Side-chain choices at a Reelin-domain surface

The target is the Reelin domain-containing protein from Pieris macdunnoughi, possibly one domain of it. The site poses a mixed chemical problem. Greasy target residues (W13, F53, F54, W65, L116, F122) sit close to charged and polar ones (K51, R58, E80, H86, D88), so a binder must bury nonpolar side chains while satisfying charge and hydrogen bonding nearby. The binder is a 69-residue minibinder that meets this surface mainly through helix 1, with helix 2 alongside. Every structure and outcome here is a model's prediction; none was measured in an experiment.

Target sequence: MISRLVVLFLLYWRHRTQPLSTIPYRFVASSAMYRPGMRITVSIEGVDTFKGFFIQARSVETNDWIGAWEKTPNTTVHPECSSVTHADPRDKSRATLVWRSPQHTHGRVYFTGTILKNYGTFWSNLIADAPQDPADLQIIG
Starting binder sequence: QDDLSEDEEFFLEKLILFLAQFGQLLADDADDEDFDARSSERKRKNLKKFLKIFEHFVKEFPSFFKKLD

Here is the predicted structure of the unmutated complex.
Amino acid sequence: MISRLVVLFLLYWRHRTQPLSTIPYRFVASSAMYRPGMRITVSIEGVDTFKGFFIQARSVETNDWIGAWEKTPNTTVHPECSSVTHADPRDKSRATLVWRSPQHTHGRVYFTGTILKNYGTFWSNLIADAPQDPADLQIIG
Amino acid sequence: QDDLSEDEEFFLEKLILFLAQFGQLLADDADDEDFDARSSERKRKNLKKFLKIFEHFVKEFPSFFKKLD
């Protein structure tokens, strides 16, 4: 029962997601490379507002869900999925999220998910823009 | 619709975000060219984790489900 309802909602959801070329937000990460225990800042901002987001961190090498998000009063974290979402219903012009890499590994990470302006207007399957060169890890955006 | 309260809109928006992430998980399965058993086991484990989070989320908003009855 529940899984059939989820499938029906997914078909509806994919039909309603906005074209990526229309996104009015910058979705960026300060690095695409991580060392053990490193912090990476992931930001959403723009002149238009958004009500919500669901962002997940994944290894480029394995596609595993990796690392953990630092919890704040305005976010809910799901450590099991290496994911962070909003906790408040208000319109936002900016969100700054801090991800911490695994303690004993290094590699490449990407941040993917959905930004939602309201229940009728959202952009899914996003990937945060990030520096491509390891030397750029010293340049904080 | 105009019948939704602020709490019901918040729940729907969170639900949409969870379902979008679940859809991305399923799309990754469809495009995956990896046939080994570790890949299949990882995908099943990830699905179980996500469904557990979804079940917990649904339990936190019981008033919304009362209106659906």
């Amino acid at each position: 029962m529940i899984s059939r309802l989820v499938v029906l909602f997914l078909l509806y959801w994919r039909h309603r997601t906005q074209p990526l070329s229309t996104i009015p937000y910058r979705f960026v990460a300060s690095s695409a490379m991580y060392r053990p225990g490193m912090r990476i800042t992931v930001s959403i901002e723009g002149v238009d507002t958004f009500k919500g987001f669901f962002i997940q961190a994944r290894s480029v090498e394995t596609n595993d869900w990796i690392g953990a998000w630092e919890k704040t009063p305005n976010t809910t974290v799901h450590p099991e999925c290496s994911s962070v979402t909003h906790a408040d219903p208000r319109d936002k012009s900016r969100a700054t999220l801090v991800w911490r890499s695994p303690q004993h590994t290094h590699g490449r990470v990407y941040f993917t998910g959905t930004i939602l302006k309201n229940y009728g207007t959202f952009w899914s399957n996003l990937i945060a823009d990030a520096p491509q060169d390891p030397a750029d890890l010293q340049i904080i955006g | 619709q105009d019948d939704l309260s602020e709490d019901e809109e918040f729940f729907l928006e969170k639900l949409i975000l969870f379902l979008a992430q679940f859809g991305q998980l399923l799309a990754d399965d469809a495009d995956d060219e990896d046939f080994d058993a570790r890949s299949s086991e990882r995908k099943r484990k990830n699905l179980k984790k996500f469904l557990k989070i979804f079940e917990h989320f649904v339990k936190e908003f019981p008033s919304f489900f009362k209106k659906l009855d």

1. What happens to the starting design, the first "best design so far", when helix 1 takes F10S and E13Q, the N-terminal loop takes Q1T and helix 2 takes F54T? Predicted affinity decreases, so the start stands. Binder F10 lay against target H86, A87, D88 and P89; S10 reaches only P89, probably because serine is so much smaller. Q13 gives up E13's salt bridge with target K51 but hydrogen-bonds to H86 and the backbone of P89. The four edits' effects cannot be separated.

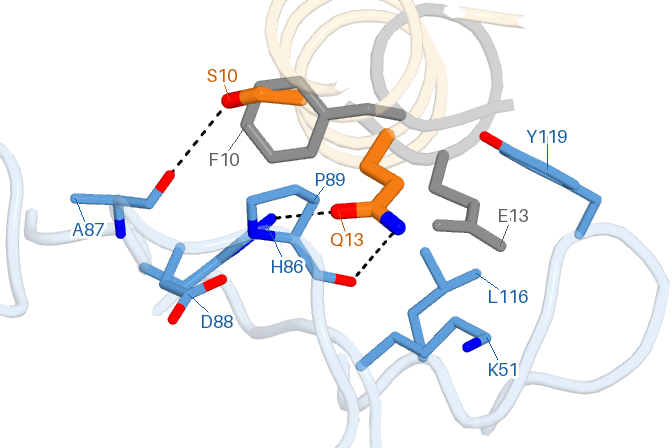
Close-up of E13Q and F10S, old side chains gray, new ones orange, and target K51, H86, A87, D88, P89, L116 and Y119 blue. Only one of the repeated predictions is pictured each time, with dashes for its possible hydrogen bonds; only those that persist from model to model count as bonds in the text.

2. How does the start respond to F10Y and D28E, both in helix 1? Predicted affinity increases, and both edits are carried forward. Y10 keeps all four of F10's target neighbors, H86 to P89, and E28 keeps D28's salt bridge with target R58. A plausible reason is that tyrosine retains the aromatic ring while adding a polar hydroxyl, though the listed contacts hardly change and don't settle the matter.

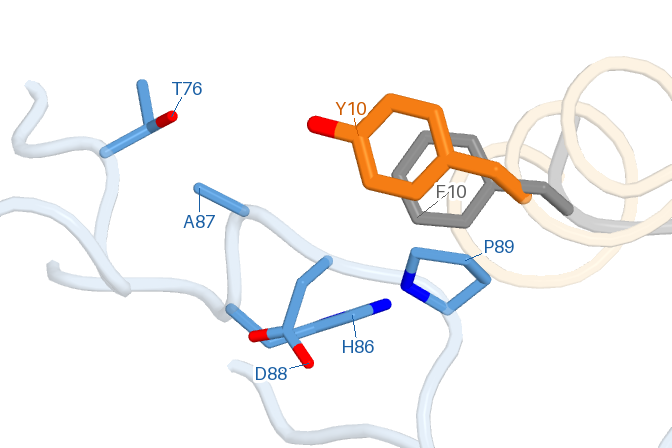
Close-up of F10Y with target T76, H86, A87, D88 and P89.

3. Can helix 1 of the best design so far accept E13R together with L17F? Predicted affinity decreases sharply, and neither edit is kept. E13 lay against target K51 and L116, while L17 filled a pocket formed by G52, F53, F54, T114 and L116. With both replaced, the model no longer places the binder with confidence. Arginine would bring positive charge toward K51, a likely source of repulsion, but this trial cannot say which edit matters more.

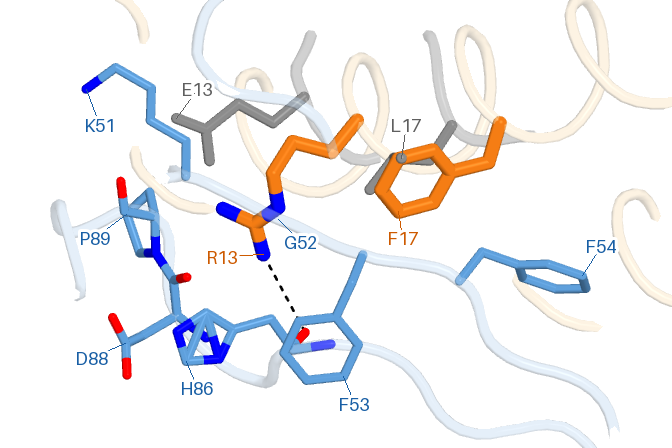
Close-up of L17F and E13R with target K51, G52, F53, F54, H86, D88 and P89.

4. What if E13I in helix 1 joins R42T, K49A and F50M in helix 2? There is a large decrease in predicted affinity, and the best design so far is unchanged. I13 still touches target K51 and L116 and adds P89, and A49 rests against W65. M50, however, loses F50's contact with target F54, and T42 has no steady partner. One inference is that nonpolar isoleucine cannot answer the charge of K51; the edits remain entangled.

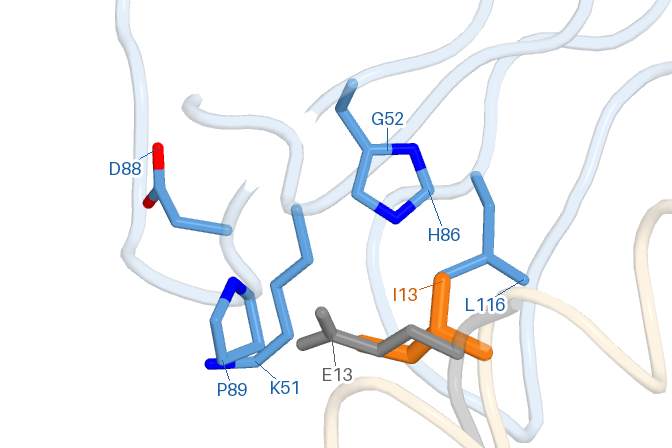
Close-up of E13I with target K51, G52, H86, D88, P89 and L116.

5. Do Y10M and I16L, both in helix 1, suit the best design so far? Predicted affinity decreases, and the edits are dropped. M10 keeps target A87 and P89 but loses H86 and D88; L16 keeps L116 and Y119 but loses F122. Methionine has no aromatic ring or hydroxyl, which may explain part of the loss. A new hydrogen bond from binder K14 to target T76 doesn't make up for it.

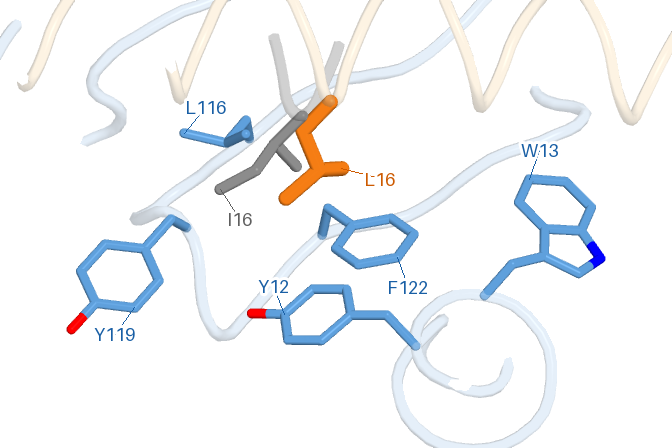
Close-up of I16L with target Y12, W13, L116, Y119 and F122.

6. What does L17F do when it is the only edit to the best design so far? Predicted affinity again decreases sharply, and L17 stays. This time the fall belongs to one substitution. Leucine touches target G52, F53, F54, T114 and L116; with phenylalanine the model finds no trustworthy placement. The ring is probably too bulky for a pocket that leucine already fills.

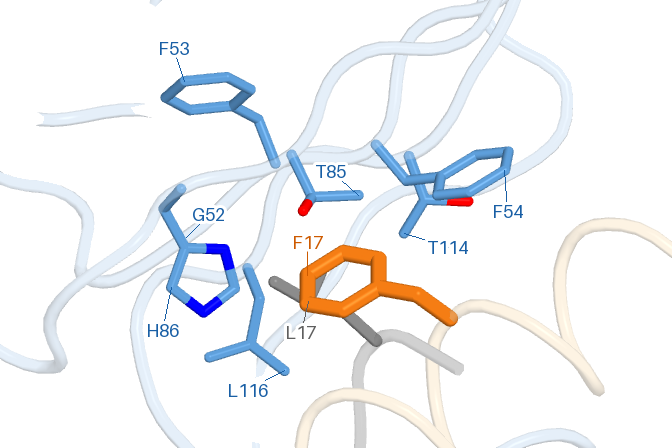
Close-up of L17F with target G52, F53, F54, T85, H86, T114 and L116.

7. Can F57I, in helix 2 and away from the target, matter at all? It can: predicted affinity increases, and I57 joins the best design so far. Neither F57 nor I57 has a steady target contact. Elsewhere, binder L4 now meets target Y119 and K14 hydrogen-bonds to T85, while A20 lets go of T114. Any benefit must be indirect, and the contacts don't show how it arises.

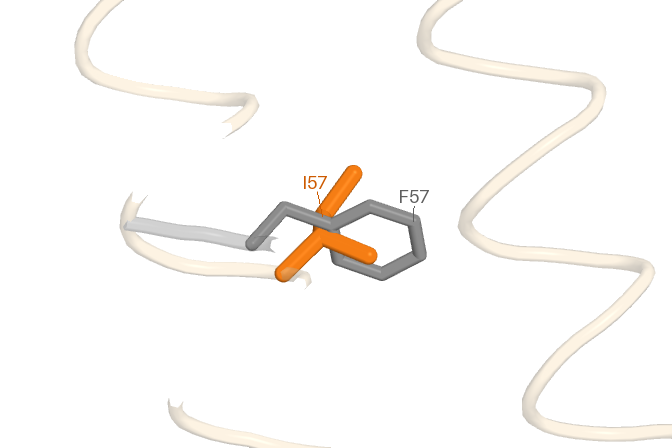
Close-up of F57I, with no target residue close enough to be drawn.

8. How does helix 1 fare with Y10F, Q21S, L26F and E28T together? Badly: predicted affinity decreases by a large margin, and all four are set aside. F10 loses the hydrogen bond to the backbone of target A87, S21 loses those to T114, F26 no longer meets L10, and T28 loses the salt bridge with R58. Threonine carries no charge to pair with that arginine, a likely contributor among several.

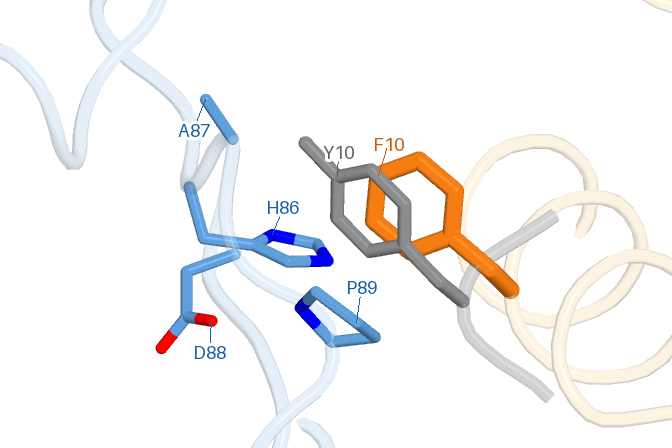
Close-up of Y10F with target H86, A87, D88 and P89.

9. Would larger or longer side chains help, with L17W in helix 1 and N46M, K49R and F50W in helix 2? Predicted affinity decreases sharply, leaving the best design so far in place. The model gives no dependable position for any of the four. Before the edits, L17 filled its pocket, N46 touched target W65, K49 touched E80 and F50 touched F54. Tryptophan's bulk at 17 is a reasonable suspect, but the trial doesn't isolate it.

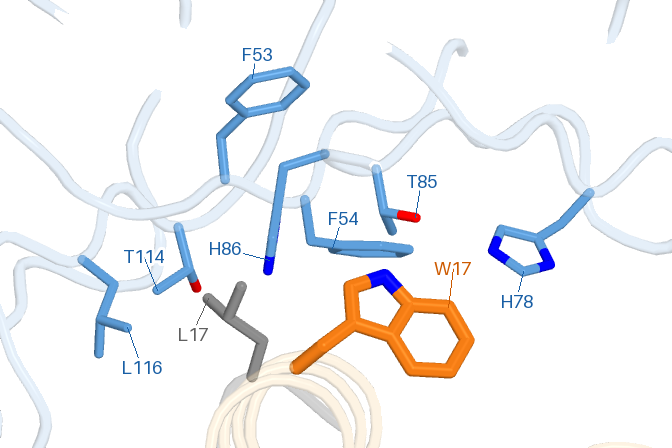
Close-up of L17W with target F53, F54, H78, T85, H86, T114 and L116.

10. Are F22I and L25I, two changes between nonpolar residues in helix 1, harmless? No; the decrease in predicted affinity is large, and both are rejected. I25 still lies against target W65, as L25 did, and I22 only grazes L10, where F22 had no steady contact. Binder Q21 loses target G113. These small shifts don't explain so large a fall.

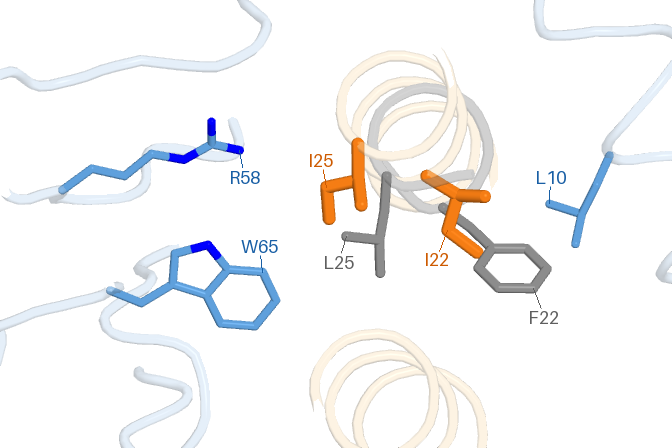
Close-up of L25I and F22I with target L10, R58 and W65.

11. What follows from E9R, F22M and Q24S in helix 1 with I53M in helix 2? Predicted affinity decreases, and the best design so far holds. E9 formed a salt bridge with target K51; R9 only skims it, as expected when two positive charges meet. S24 hydrogen-bonds to N125 instead of T112. M53 keeps I53's neighbors F54, H78 and C81, so its contacts give no sign of harm.

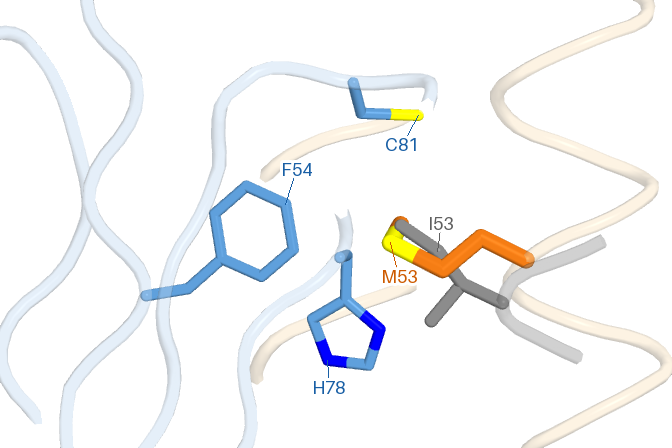
Close-up of I53M with target F54, H78 and C81.

12. Can the design absorb L12Y, E13S and K14E in helix 1 plus N46P in helix 2? Predicted affinity decreases steeply, and none is retained. The model can no longer settle the edited residues against the target. Lost with them are E13's salt bridge with K51, K14's hydrogen bonds to T85 and the backbone of H86, and N46's contact with W65. Proline tends to disrupt helices, so N46P may contribute, though the blame is shared.

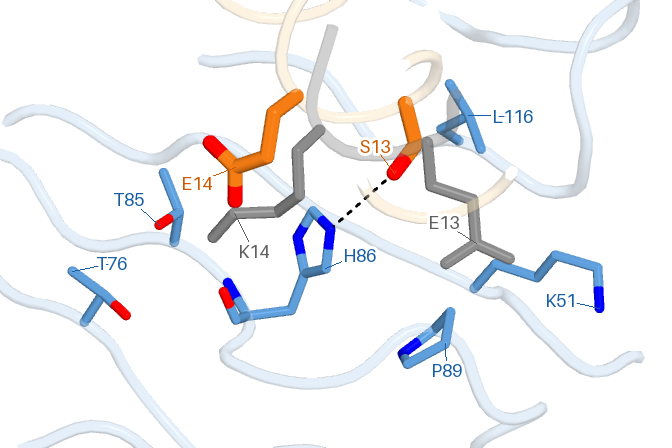
Close-up of E13S and K14E with target K51, T76, T85, H86, P89 and L116.

13. What does Q21E, alone in helix 1, do to the best design so far? Predicted affinity decreases, so Q21 remains for now. E21 keeps every contact Q21 had: target F54, G113, and hydrogen bonds to T114 and its backbone. The one recorded loss is nearby, where binder Q24 no longer hydrogen-bonds to T112. That may contribute, but the contacts at position 21 don't account for the result.

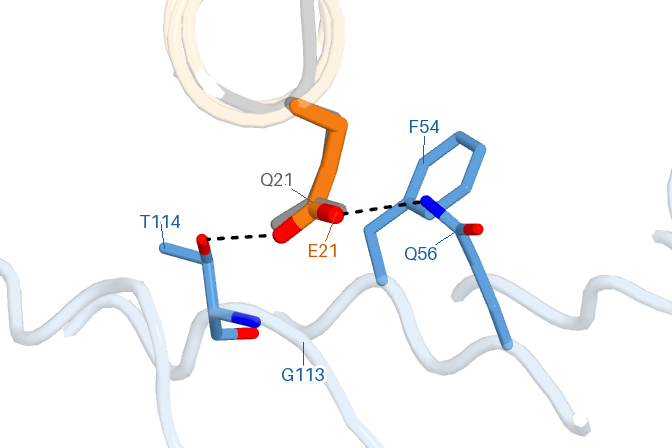
Close-up of Q21E with target F54, Q56, G113 and T114.

14. How do Y10F, L17I and L26F in helix 1 combine with K49L in helix 2? Predicted affinity decreases sharply, and the set is discarded. I17 keeps all five of L17's target contacts, F26 still meets L10, and L49 adds W65 and C81 to E80. F10, though, has no hydroxyl to hydrogen-bond with the backbone of A87, and binder K14 loses T85. These losses probably explain only part of the drop.

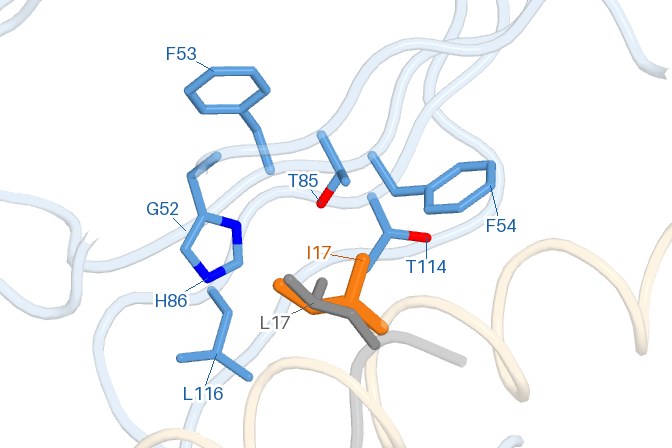
Close-up of L17I with target G52, F53, F54, T85, H86, T114 and L116.

15. What if E13Q and Q21E in helix 1 are paired with N46Q and I53V in helix 2? Predicted affinity increases, and all four edits are carried forward. Q13 trades E13's salt bridge with target K51 for hydrogen bonds to H86 and the backbone of P89, which suits a neutral, polar side chain. E21 and Q46 keep their predecessors' contacts, and V53 gives up only C81. Since Q21E lowers the prediction by itself in trial 13, the gain belongs to the set, not to each member.

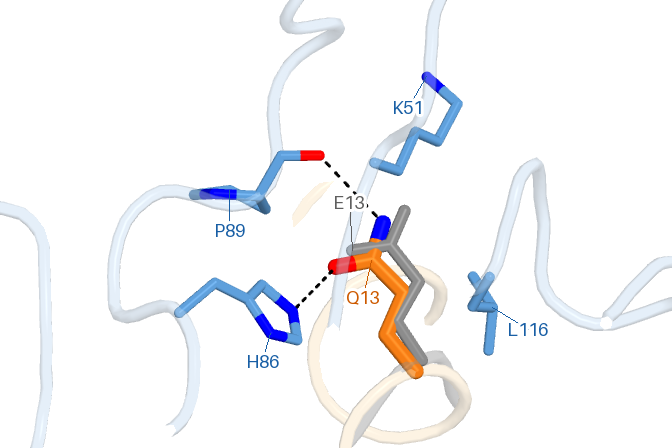
Close-up of E13Q with target K51, H86, P89 and L116.

16. Does more polarity help, through L19Q and A20R in helix 1 and K49R and F50Y in helix 2? Predicted affinity decreases, and the best design so far stays. Q19 swaps target F9 for L10 while keeping W13, a greasy setting that probably suits leucine better. R49 adds E80; Y50 gains a hydrogen bond to Q56 but loses F54. A new salt bridge between binder E6 and target R90 isn't enough to compensate.

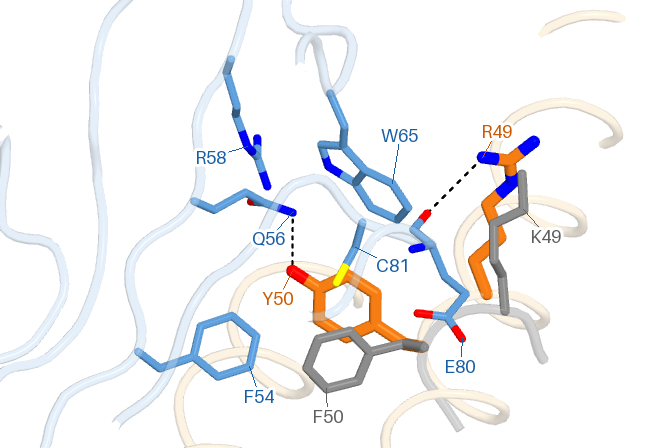
Close-up of F50Y and K49R with target F54, Q56, R58, W65, E80 and C81.

17. What does A27E, a single edit in helix 1, bring? Predicted affinity is about the same, so the edit isn't adopted. A27 only brushed target R14, whereas E27 forms a salt bridge with it and also touches L11. Opposite charges explain the new contact, but it yields no clear predicted benefit.

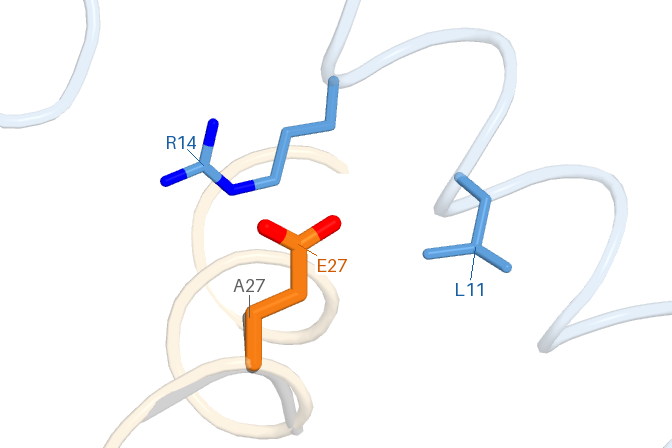
Close-up of A27E with target L11 and R14.

18. Finally, how does the best design so far take Q1D in the loop, L12T and E28F in helix 1, and K49T in helix 2? Predicted affinity decreases sharply, and the edits are refused. The whole binder shifts on the target. T12 loses Y119, and F28, having no charge, cannot keep the salt bridge with R58. T49 still touches W65 and adds E80. The shift makes it hard to assign blame.

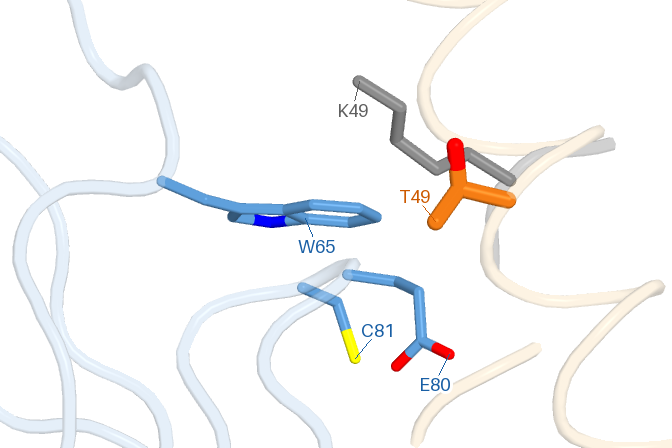
Close-up of K49T with target W65, E80 and C81.

The best design overall is the one from trial 15. It differs from the start by F10Y, E13Q, Q21E, D28E, N46Q, I53V and F57I, and its predicted affinity is far higher than the start's.

Final binder sequence: QDDLSEDEEYFLQKLILFLAEFGQLLAEDADDEDFDARSSERKRKQLKKFLKVFEHIVKEFPSFFKKLD

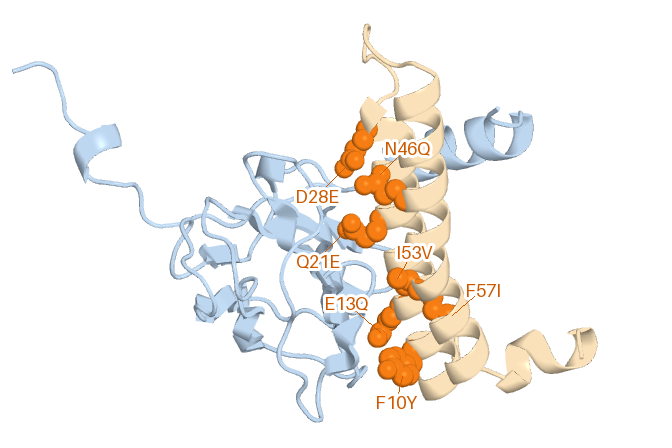
The whole final complex, target pale blue and binder pale orange, with the side chains that differ from the start as orange spheres.

What this target wants from a binder

The predictions favor a helix 1 that puts a nonpolar face on the target's greasy patch and polar groups at its edges. The clearest lesson is L17: leucine fits among F53, F54, T114 and L116, and phenylalanine alone is enough to spoil the prediction. Tryptophan and isoleucine also appear only in losing sets. I16 and L19 serve nearby greasy residues, and their replacements lose in company.

At position 10, tyrosine is favored, joining ring contacts to a hydrogen bond with the backbone of A87; serine, methionine and phenylalanine all fall in combined trials. Position 28 wants an acid facing R58, and E9 likewise pairs with K51. K14 is best left to its hydrogen bonds with T85 and H86.

Position 13 favors a neutral polar side chain, with doubt: glutamine loses in one set and wins in another, while arginine, isoleucine and serine only lose. Position 21 is less certain still, since glutamate hurts alone yet belongs to the best set.

In helix 2, F50 offers an aromatic surface to F54, W65 and C81, Q46 touches W65, and V53 meets F54 and H78. What to avoid is extra bulk at 17, positive charge facing K51, loss of the acid opposite R58 and, more tentatively, proline within helix 2. A new contact is no guarantee of a gain, as A27E shows, and F57I is a reminder that a residue away from the interface can still matter.